Edits to a minibinder against a thioredoxin family protein

The target was a thioredoxin family protein from Verrucomicrobiae bacterium.

Target sequence: MLAFRPLIISIASALCLPTAVRAEPSSAPTFAAAQAKAKSEQRLLFLLFKSSDCKHCRKFDENVFSTPVFQDFARQHLSLMVYDVDAYAALSEDERELALSLEEKYDVDKMPAIVVYAPDGKELLRTQGYRGTEAEKIVAQLKTMLP

Starting minibinder sequence: EELVDIDEYEEELLRRAKTERAKELIRYNMERVRRKLKGKRYFNPYDERYLPEYQRNSIERLLRQ

Structure prediction before any mutation:
């Protein structure tokens, strides 16, 4: 009888780990994976370029990206692709070349740089820099682009 | 102020870098500069159109590693 009770409680506690699945959404490992998720789940593709040496990137993260309002919206409606230029050495050669080609295509000059695509890959928005726009306004703008 | 050769500029940075990881990231920074130069060989390293502040700060950090 005593061994029966502790084992059941421990197993039930371990099965509650799906709560961690509700944590903040993370970037896709590749742009192709982000595109596939956007298409299959009918999500906007949210492409972000950032750097740790970028003051405005830190402000964007604090005031928008990490906020509950943005994270809740992203979990439901975004496929995320984040290119951190300080992590490029860890990318595959093909993925790194793609990241650099996208930087060139969008003439990335100021960070954070954002491109939003429809689920089918049509470009809907591109912006560079951050001037303190509220997370609620950014989410409201993205909501107008939902299919 | 003065224009420098992009290849010589990169070579100088790579000579100063202390780790292979820093050298790799410096090469990616220089590739961004080359793409902005669109085939031009000479540039002013203090012109933010070609070497933005965030890239300059990144290079300085990499050289300290």
């Amino acid at each position: 009888m005593l061994a029966f009770r502790p084992l059941i409680i421990s197993i039930a506690s371990a099965l509650c780990l799906p709560t961690a699945v509700r944590a903040e959404p993370s970037s896709a490992p590749t742009f192709a994976a982000a595109q596939a998720k956007a298409k299959s789940e009918q999500r906007l593709l949210f492409l972000l370029f950032k750097s740790s040496d970028c003051k405005h990137c830190r402000k964007f993260d604090e005031n928008v990206f990490s906020t509950p309002v943005f994270q809740d919206f992203a979990r439901q409606h975004l496929s995320l692709m984040v290119y951190d230029v300080d992590a490029y050495a860890a990318l595959s050669e093909d993925e790194r070349e793609l990241a650099l080609s996208l930087e060139e295509k969008y003439d990335v000059d100021k960070m954070p740089a954002i491109v939003v695509y429809a689920p089918d890959g049509k470009e809907l928005l591109r912006t560079q820099g951050y001037r303190g726009t509220e997370a609620e306004k950014i989410v409201a703008q993205l909501k107008t682009m939902l299919p | 102020e003065e224009l420098v050769d992009i290849d010589e500029y990169e070579e100088e940075l790579l000579r100063r870098a202390k780790t292979e990881r820093a050298k790799e990231l410096i090469r990616y920074n220089m590739e961004r500069v080359r793409r902005k130069l669109k085939g031009k060989r000479y540039f002013n390293p203090y012109d933010e159109r070609y070497l933005p502040e965030y890239q300059r700060n990144s290079i300085e950090r990499l050289l300290r590693q």

All structures were predicted, and every binding outcome was computed from their interfaces rather than measured.

The first design, R32H, scored far below the starting sequence, which served as the parent. In the parent, R32 on the binder's second helix lay against target residues V85, Y88 and L100 and formed a salt bridge with target E103. The edited binder could not be placed reliably. Histidine is shorter and mostly uncharged, so it probably could not replace the salt bridge.

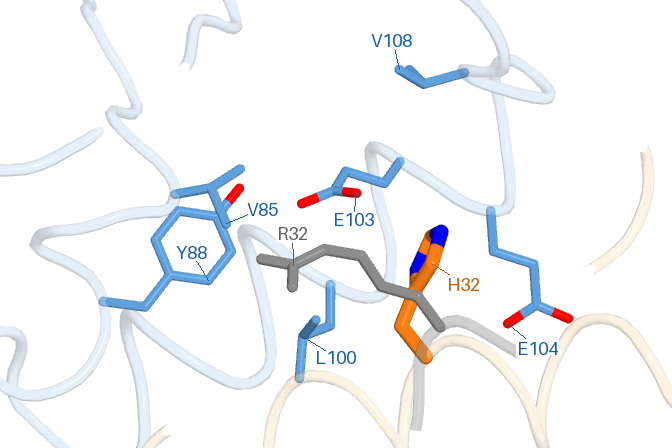
R32H near target V85, Y88, L100 and E103, with the old side chain in gray, the new one in orange and target residues in blue. Only one of the repeated predictions is pictured each time, with dashes for its possible hydrogen bonds; the discussion ignores those that don't recur across predictions.

R32E was also predicted to impair binding severely, and its position on the target was uncertain. Reversing the charge would put a carboxylate beside target E103, plausibly turning an attraction into a repulsion.

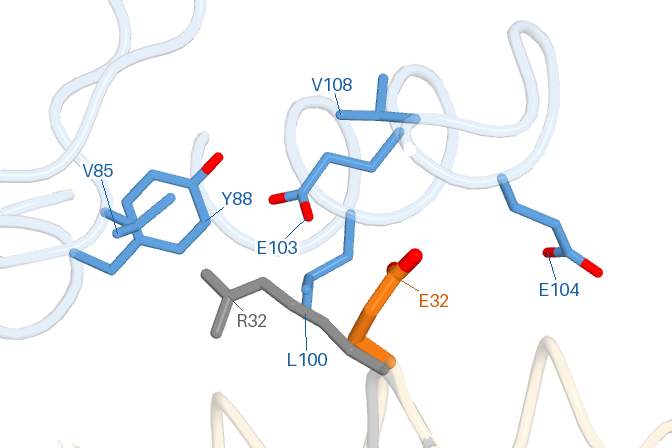
R32E laid onto the parent's pose, with target V85, Y88, L100 and E103.

With R35H, predicted binding was weaker than in the parent. Binder R35, one helical turn beyond R32, had formed salt bridges with target E97 and E104 while resting against L100. No dependable model of the new complex emerged, but histidine likely lacked the reach and charge to engage both glutamates.

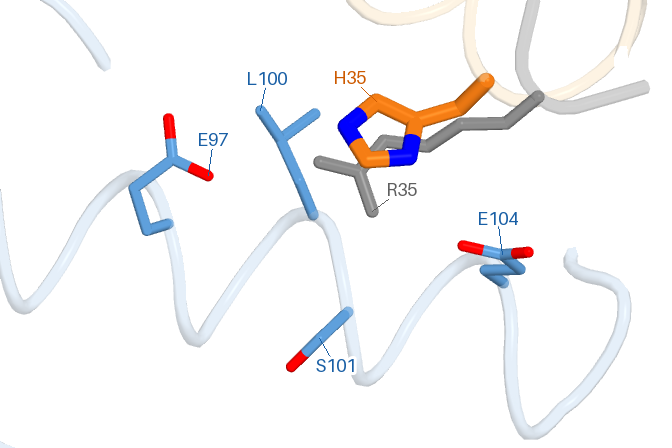
R35H with target E97, L100, S101 and E104.

R61Y was expected to be a much weaker binder. From the binder's third helix, R61 had paired with target D53, in a loop, and D86, in a helix. The tyrosine design had no well-defined placement, consistent with a neutral ring being a poor substitute for a cation between these aspartates.

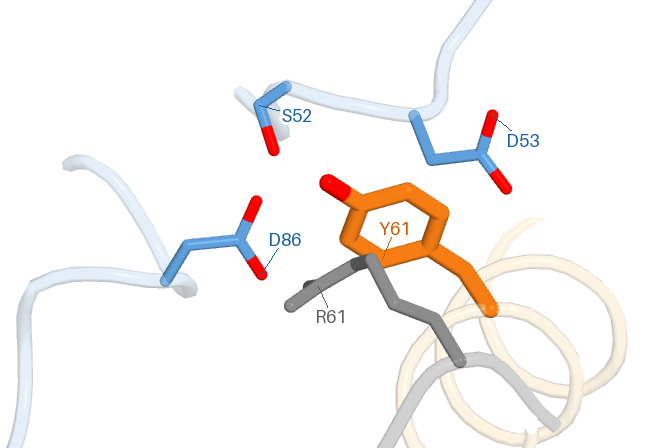
R61Y with target S52, D53 and D86.

K36Y was predicted to destabilize the complex greatly. Binder K36, on the second helix, had made a salt bridge with D109 in a target loop. The model left the new arrangement unresolved, so either the lost charge or the added bulk could have been responsible.

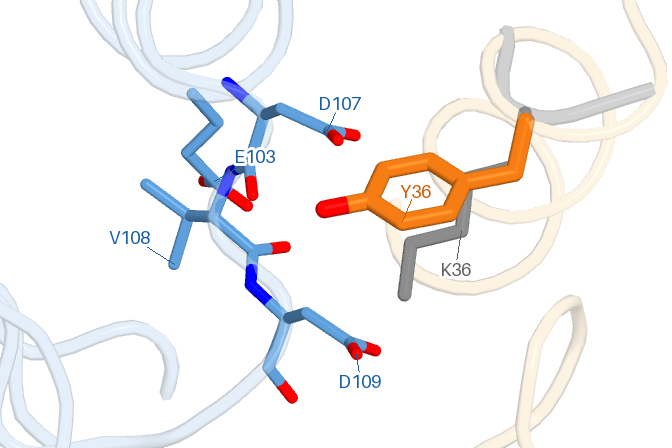
K36Y laid onto the parent's pose, with target E103, D107, V108 and D109.

The Y54R design scored far below the parent. Binder Y54, on the third helix, had sat against target loop residues S51, C54 and M111, and without it the binding geometry became uncertain. This small, uncharged patch probably suited a flat aromatic ring better than a flexible cation, despite the many acidic residues elsewhere on the site.

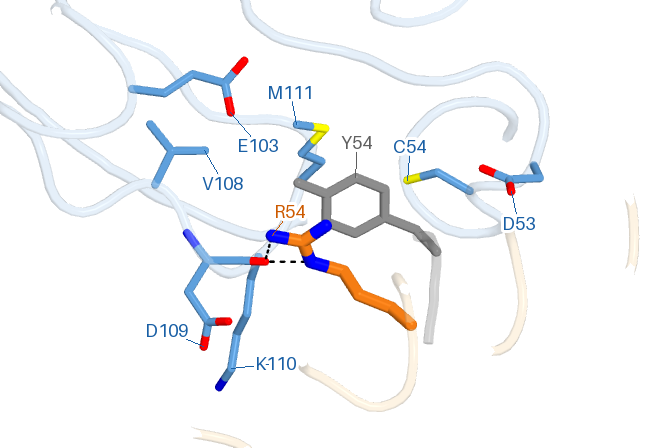
Y54R with target D53, C54, D109 and M111.

R32Y was predicted to impair binding, though less severely than histidine or glutamate at that position. The complex was not modelled with confidence. A tyrosine ring might cover some of the nonpolar surface of target Y88 and L100, but it could not form a salt bridge with E103.

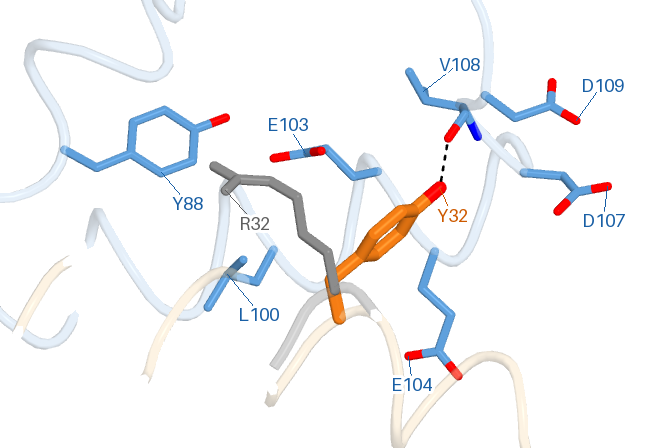
R32Y with target Y88, L100, E103 and E104.

Predicted binding was likewise weaker with R32I, which also gave no trustworthy placement. Isoleucine is chemically compatible with target V85 and L100, but it is short and uncharged. The result suggested that nonpolar contact alone could not replace the arginine.

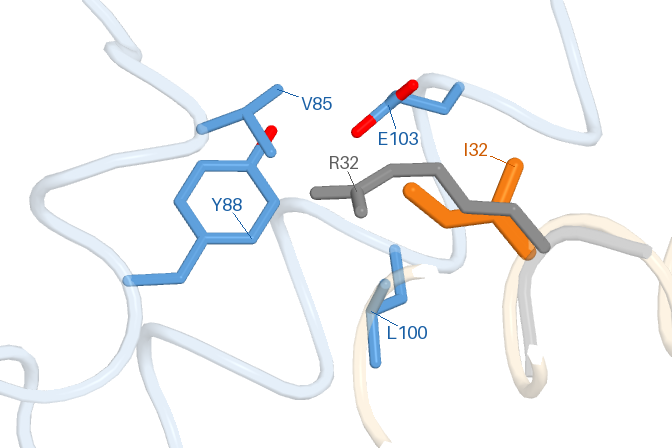
R32I with target V85, Y88, L100 and E103.

Y28R was expected to be a far weaker binder than the parent. Binder Y28, on the second helix, had rested against target Y88, A89 and R96 and made a hydrogen bond to R96. Although the new contacts could not be established, an arginine here would bring a positive charge close to R96 and offer less nonpolar surface. None of the edits up to this point was kept.

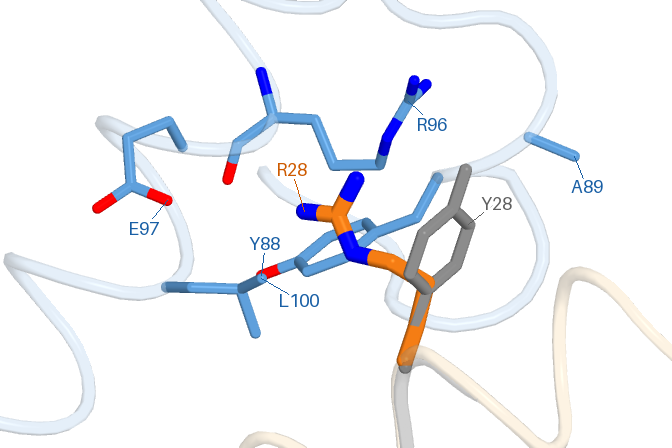
Y28R laid onto the parent's pose, with target Y88, A89, R96 and L100.

E24K scored above the parent and was carried forward. Binder E24, on the second helix, had only grazed target A89, and K24 made no persistent contact with the target, so direct contacts did not explain the gain. One possibility was that exchanging a negative charge for a positive one favored association with a largely acidic site.

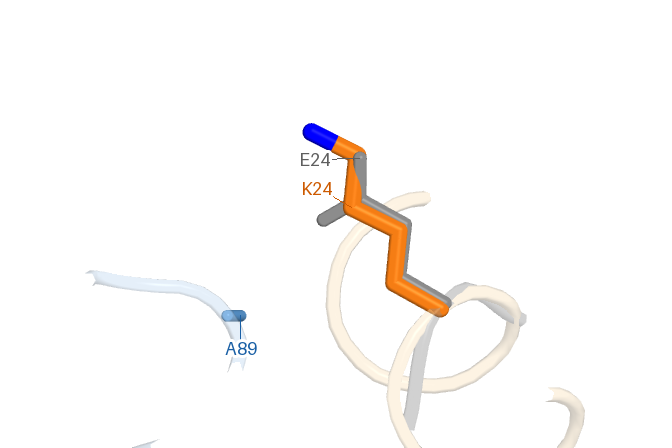
E24K with target A89.

On the new parent, R61Q was predicted to destabilize the complex greatly. The salt bridges to target D53 and D86 were necessarily lost, and the binder's location became doubtful. Glutamine can donate hydrogen bonds and is less bulky than tyrosine, so the similar outcomes of the two edits pointed to a need for arginine's charge or reach.

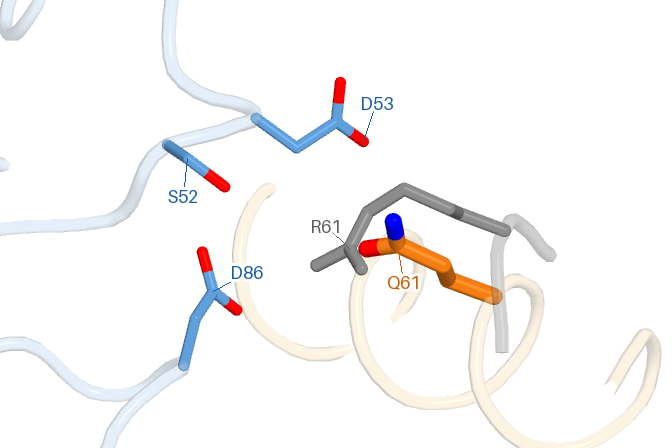
R61Q with target S52, D53 and D86.

The conservative edit R32K scored below the parent. Binder K32 kept the salt bridge with target E103 and the contact with L100, but it no longer touched V85 or Y88. Positive charge thus appeared sufficient to preserve a defined complex, while arginine's longer side chain and broad guanidinium group probably added useful packing.

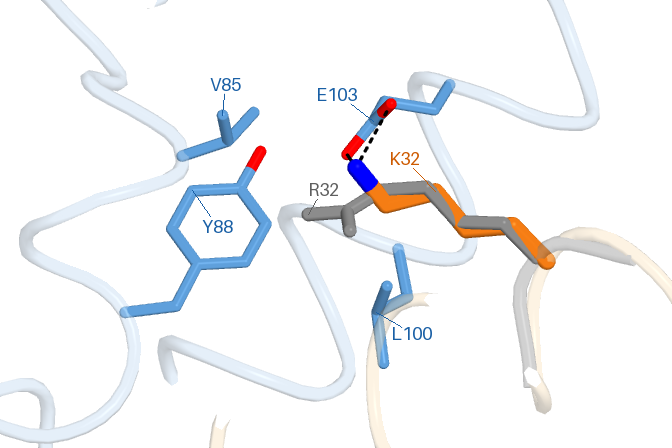
R32K with target V85, Y88, L100 and E103.

For Y28F, predicted binding was weaker. Binder F28 still lay against target Y88, A89 and R96, but removing the hydroxyl eliminated the hydrogen bond to R96. Elsewhere, binder R21 lost its hydrogen bond to the backbone of target D86. The ring may have been a less suitable occupant without its polar anchor, although the two losses could not be separated.

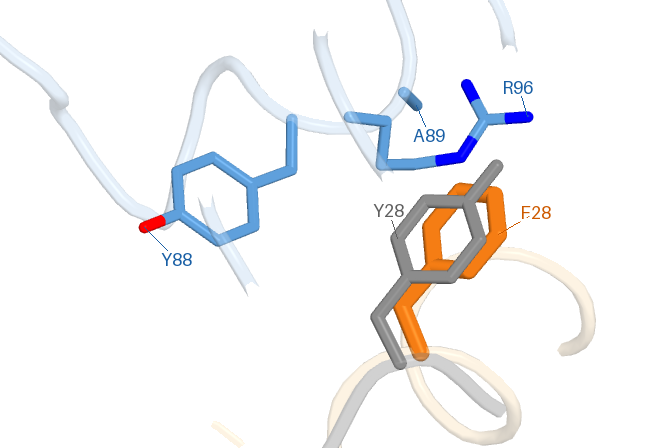
Y28F with target Y88, A89 and R96.

R35N was predicted to impair binding severely and yielded no reliable arrangement of the two chains. Asparagine is short and neutral, and it was unlikely to span target E97 and E104 or cover L100. Together with R35H, this suggested that position 35 needed a long, positively charged side chain.

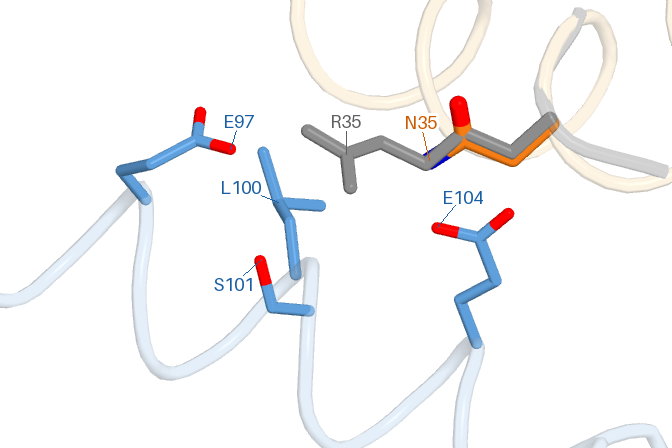
R35N laid onto the parent's pose, with target E97, L100, S101 and E104.

S58M was predicted to improve binding and became the parent, with E24K retained. Binder S58, on the third helix, had touched target D53 and made a hydrogen bond to it. Methionine gave up that bond but stayed against D53 and extended to V85 and D86. The added packing, particularly against nonpolar V85, apparently outweighed the lost polar interaction.

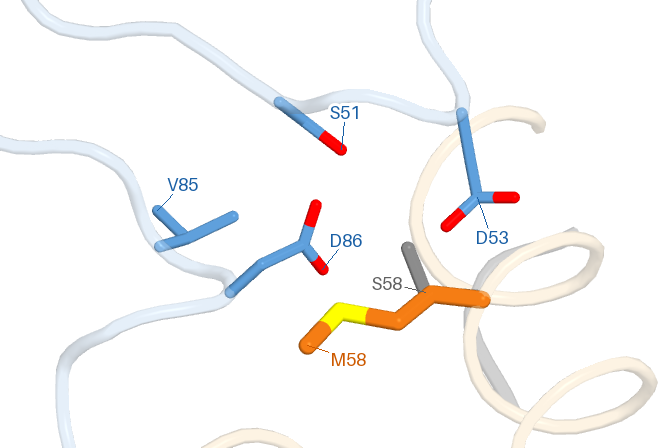
S58M with target S51, D53, V85 and D86.

Y28I was expected to be a much stronger binder than the E24K+S58M parent and was carried forward. Binder I28 contacted the same target residues as tyrosine, Y88, A89 and R96, without the hydrogen bond. Binder K24 gained a hydrogen bond to the backbone of target A89, although it also approached the like charge of R96. Binder R21 lost its hydrogen bond to the D86 backbone, and M58 lost contact with D86.

The hydrogen bonds lost with Y28F were therefore lost here too, which showed that neither was essential in this background. A compact, branched side chain may have let the helix settle more favorably than a ring did. The contacts alone did not account for the size of the gain, and the two edits were made on different parents.

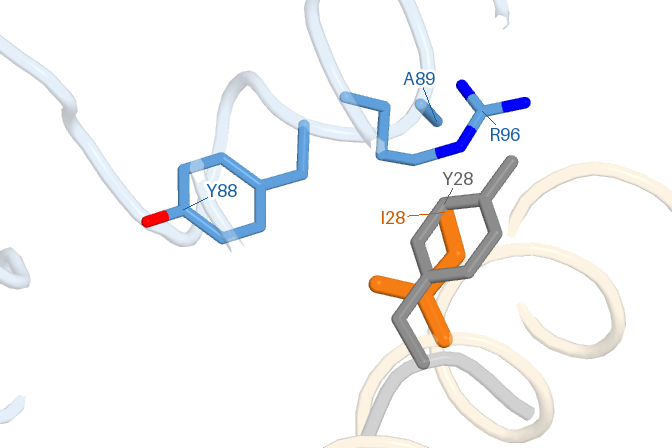
Y28I with target Y88, A89 and R96.

When R32Y was repeated on the E24K+Y28I+S58M parent, the design scored far below it and was not kept. In this parent, binder R32 lay against target V85 and L100 and still paired with E103. Tyrosine again left the complex poorly defined, suggesting that the edits elsewhere had not relieved the dependence on this arginine.

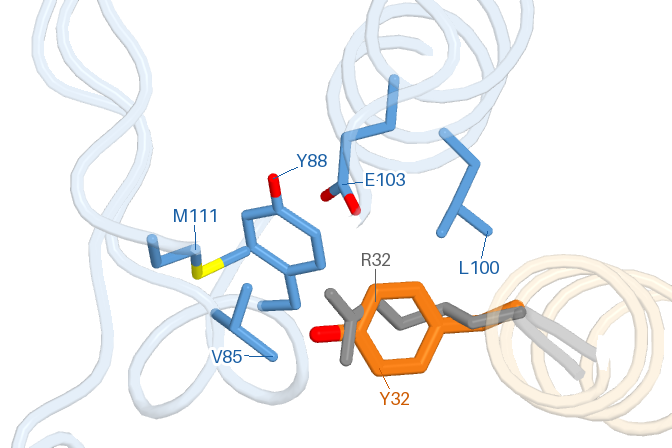
R32Y with target V85, Y88, L100, E103 and M111.

The best design overall was E24K+Y28I+S58M. Its predicted binding was much stronger than that of the starting minibinder, and its interface was modelled with confidence.

Final sequence: EELVDIDEYEEELLRRAKTERAKKLIRINMERVRRKLKGKRYFNPYDERYLPEYQRNMIERLLRQ

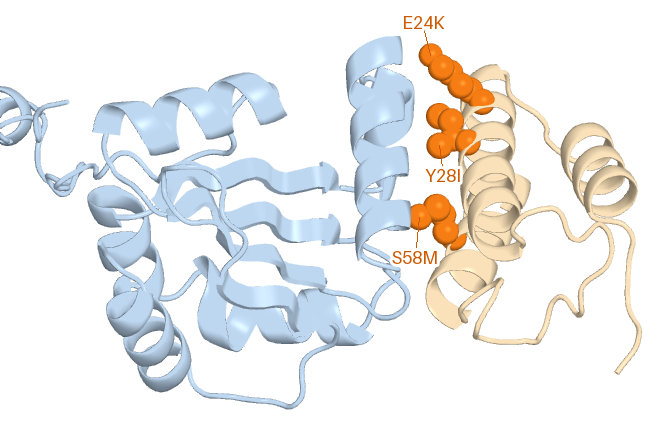
The final complex, with the target in pale blue, the binder in pale orange and the side chains that differ from the start as orange spheres.

For this target, the predictions favored a binder that met the acidic residues with long cations. Arginine was preferred at binder position 32 for target E103, at 35 for E97 and E104, and at 61 for D53 and D86. Every replacement tried at these positions weakened predicted binding, including lysine at 32, where arginine also covered V85 and L100. Lysine was favored over tyrosine at 36, although its salt bridge with D109 was not among the final contacts, and over glutamate at 24, where it ultimately bonded to the A89 backbone.

At the remaining contacts, the predictions favored uncharged side chains of suitable shape: isoleucine at binder position 28 against target Y88, A89 and R96, tyrosine at 54 against S51, C54 and M111, and methionine at 58 against D53 and V85. Binder L25 also touched A89 but was never varied. The predictions argued against shortening or neutralizing the interface arginines, placing an acid opposite E103, using phenylalanine at 28, or introducing arginine at the packing positions 28 and 54.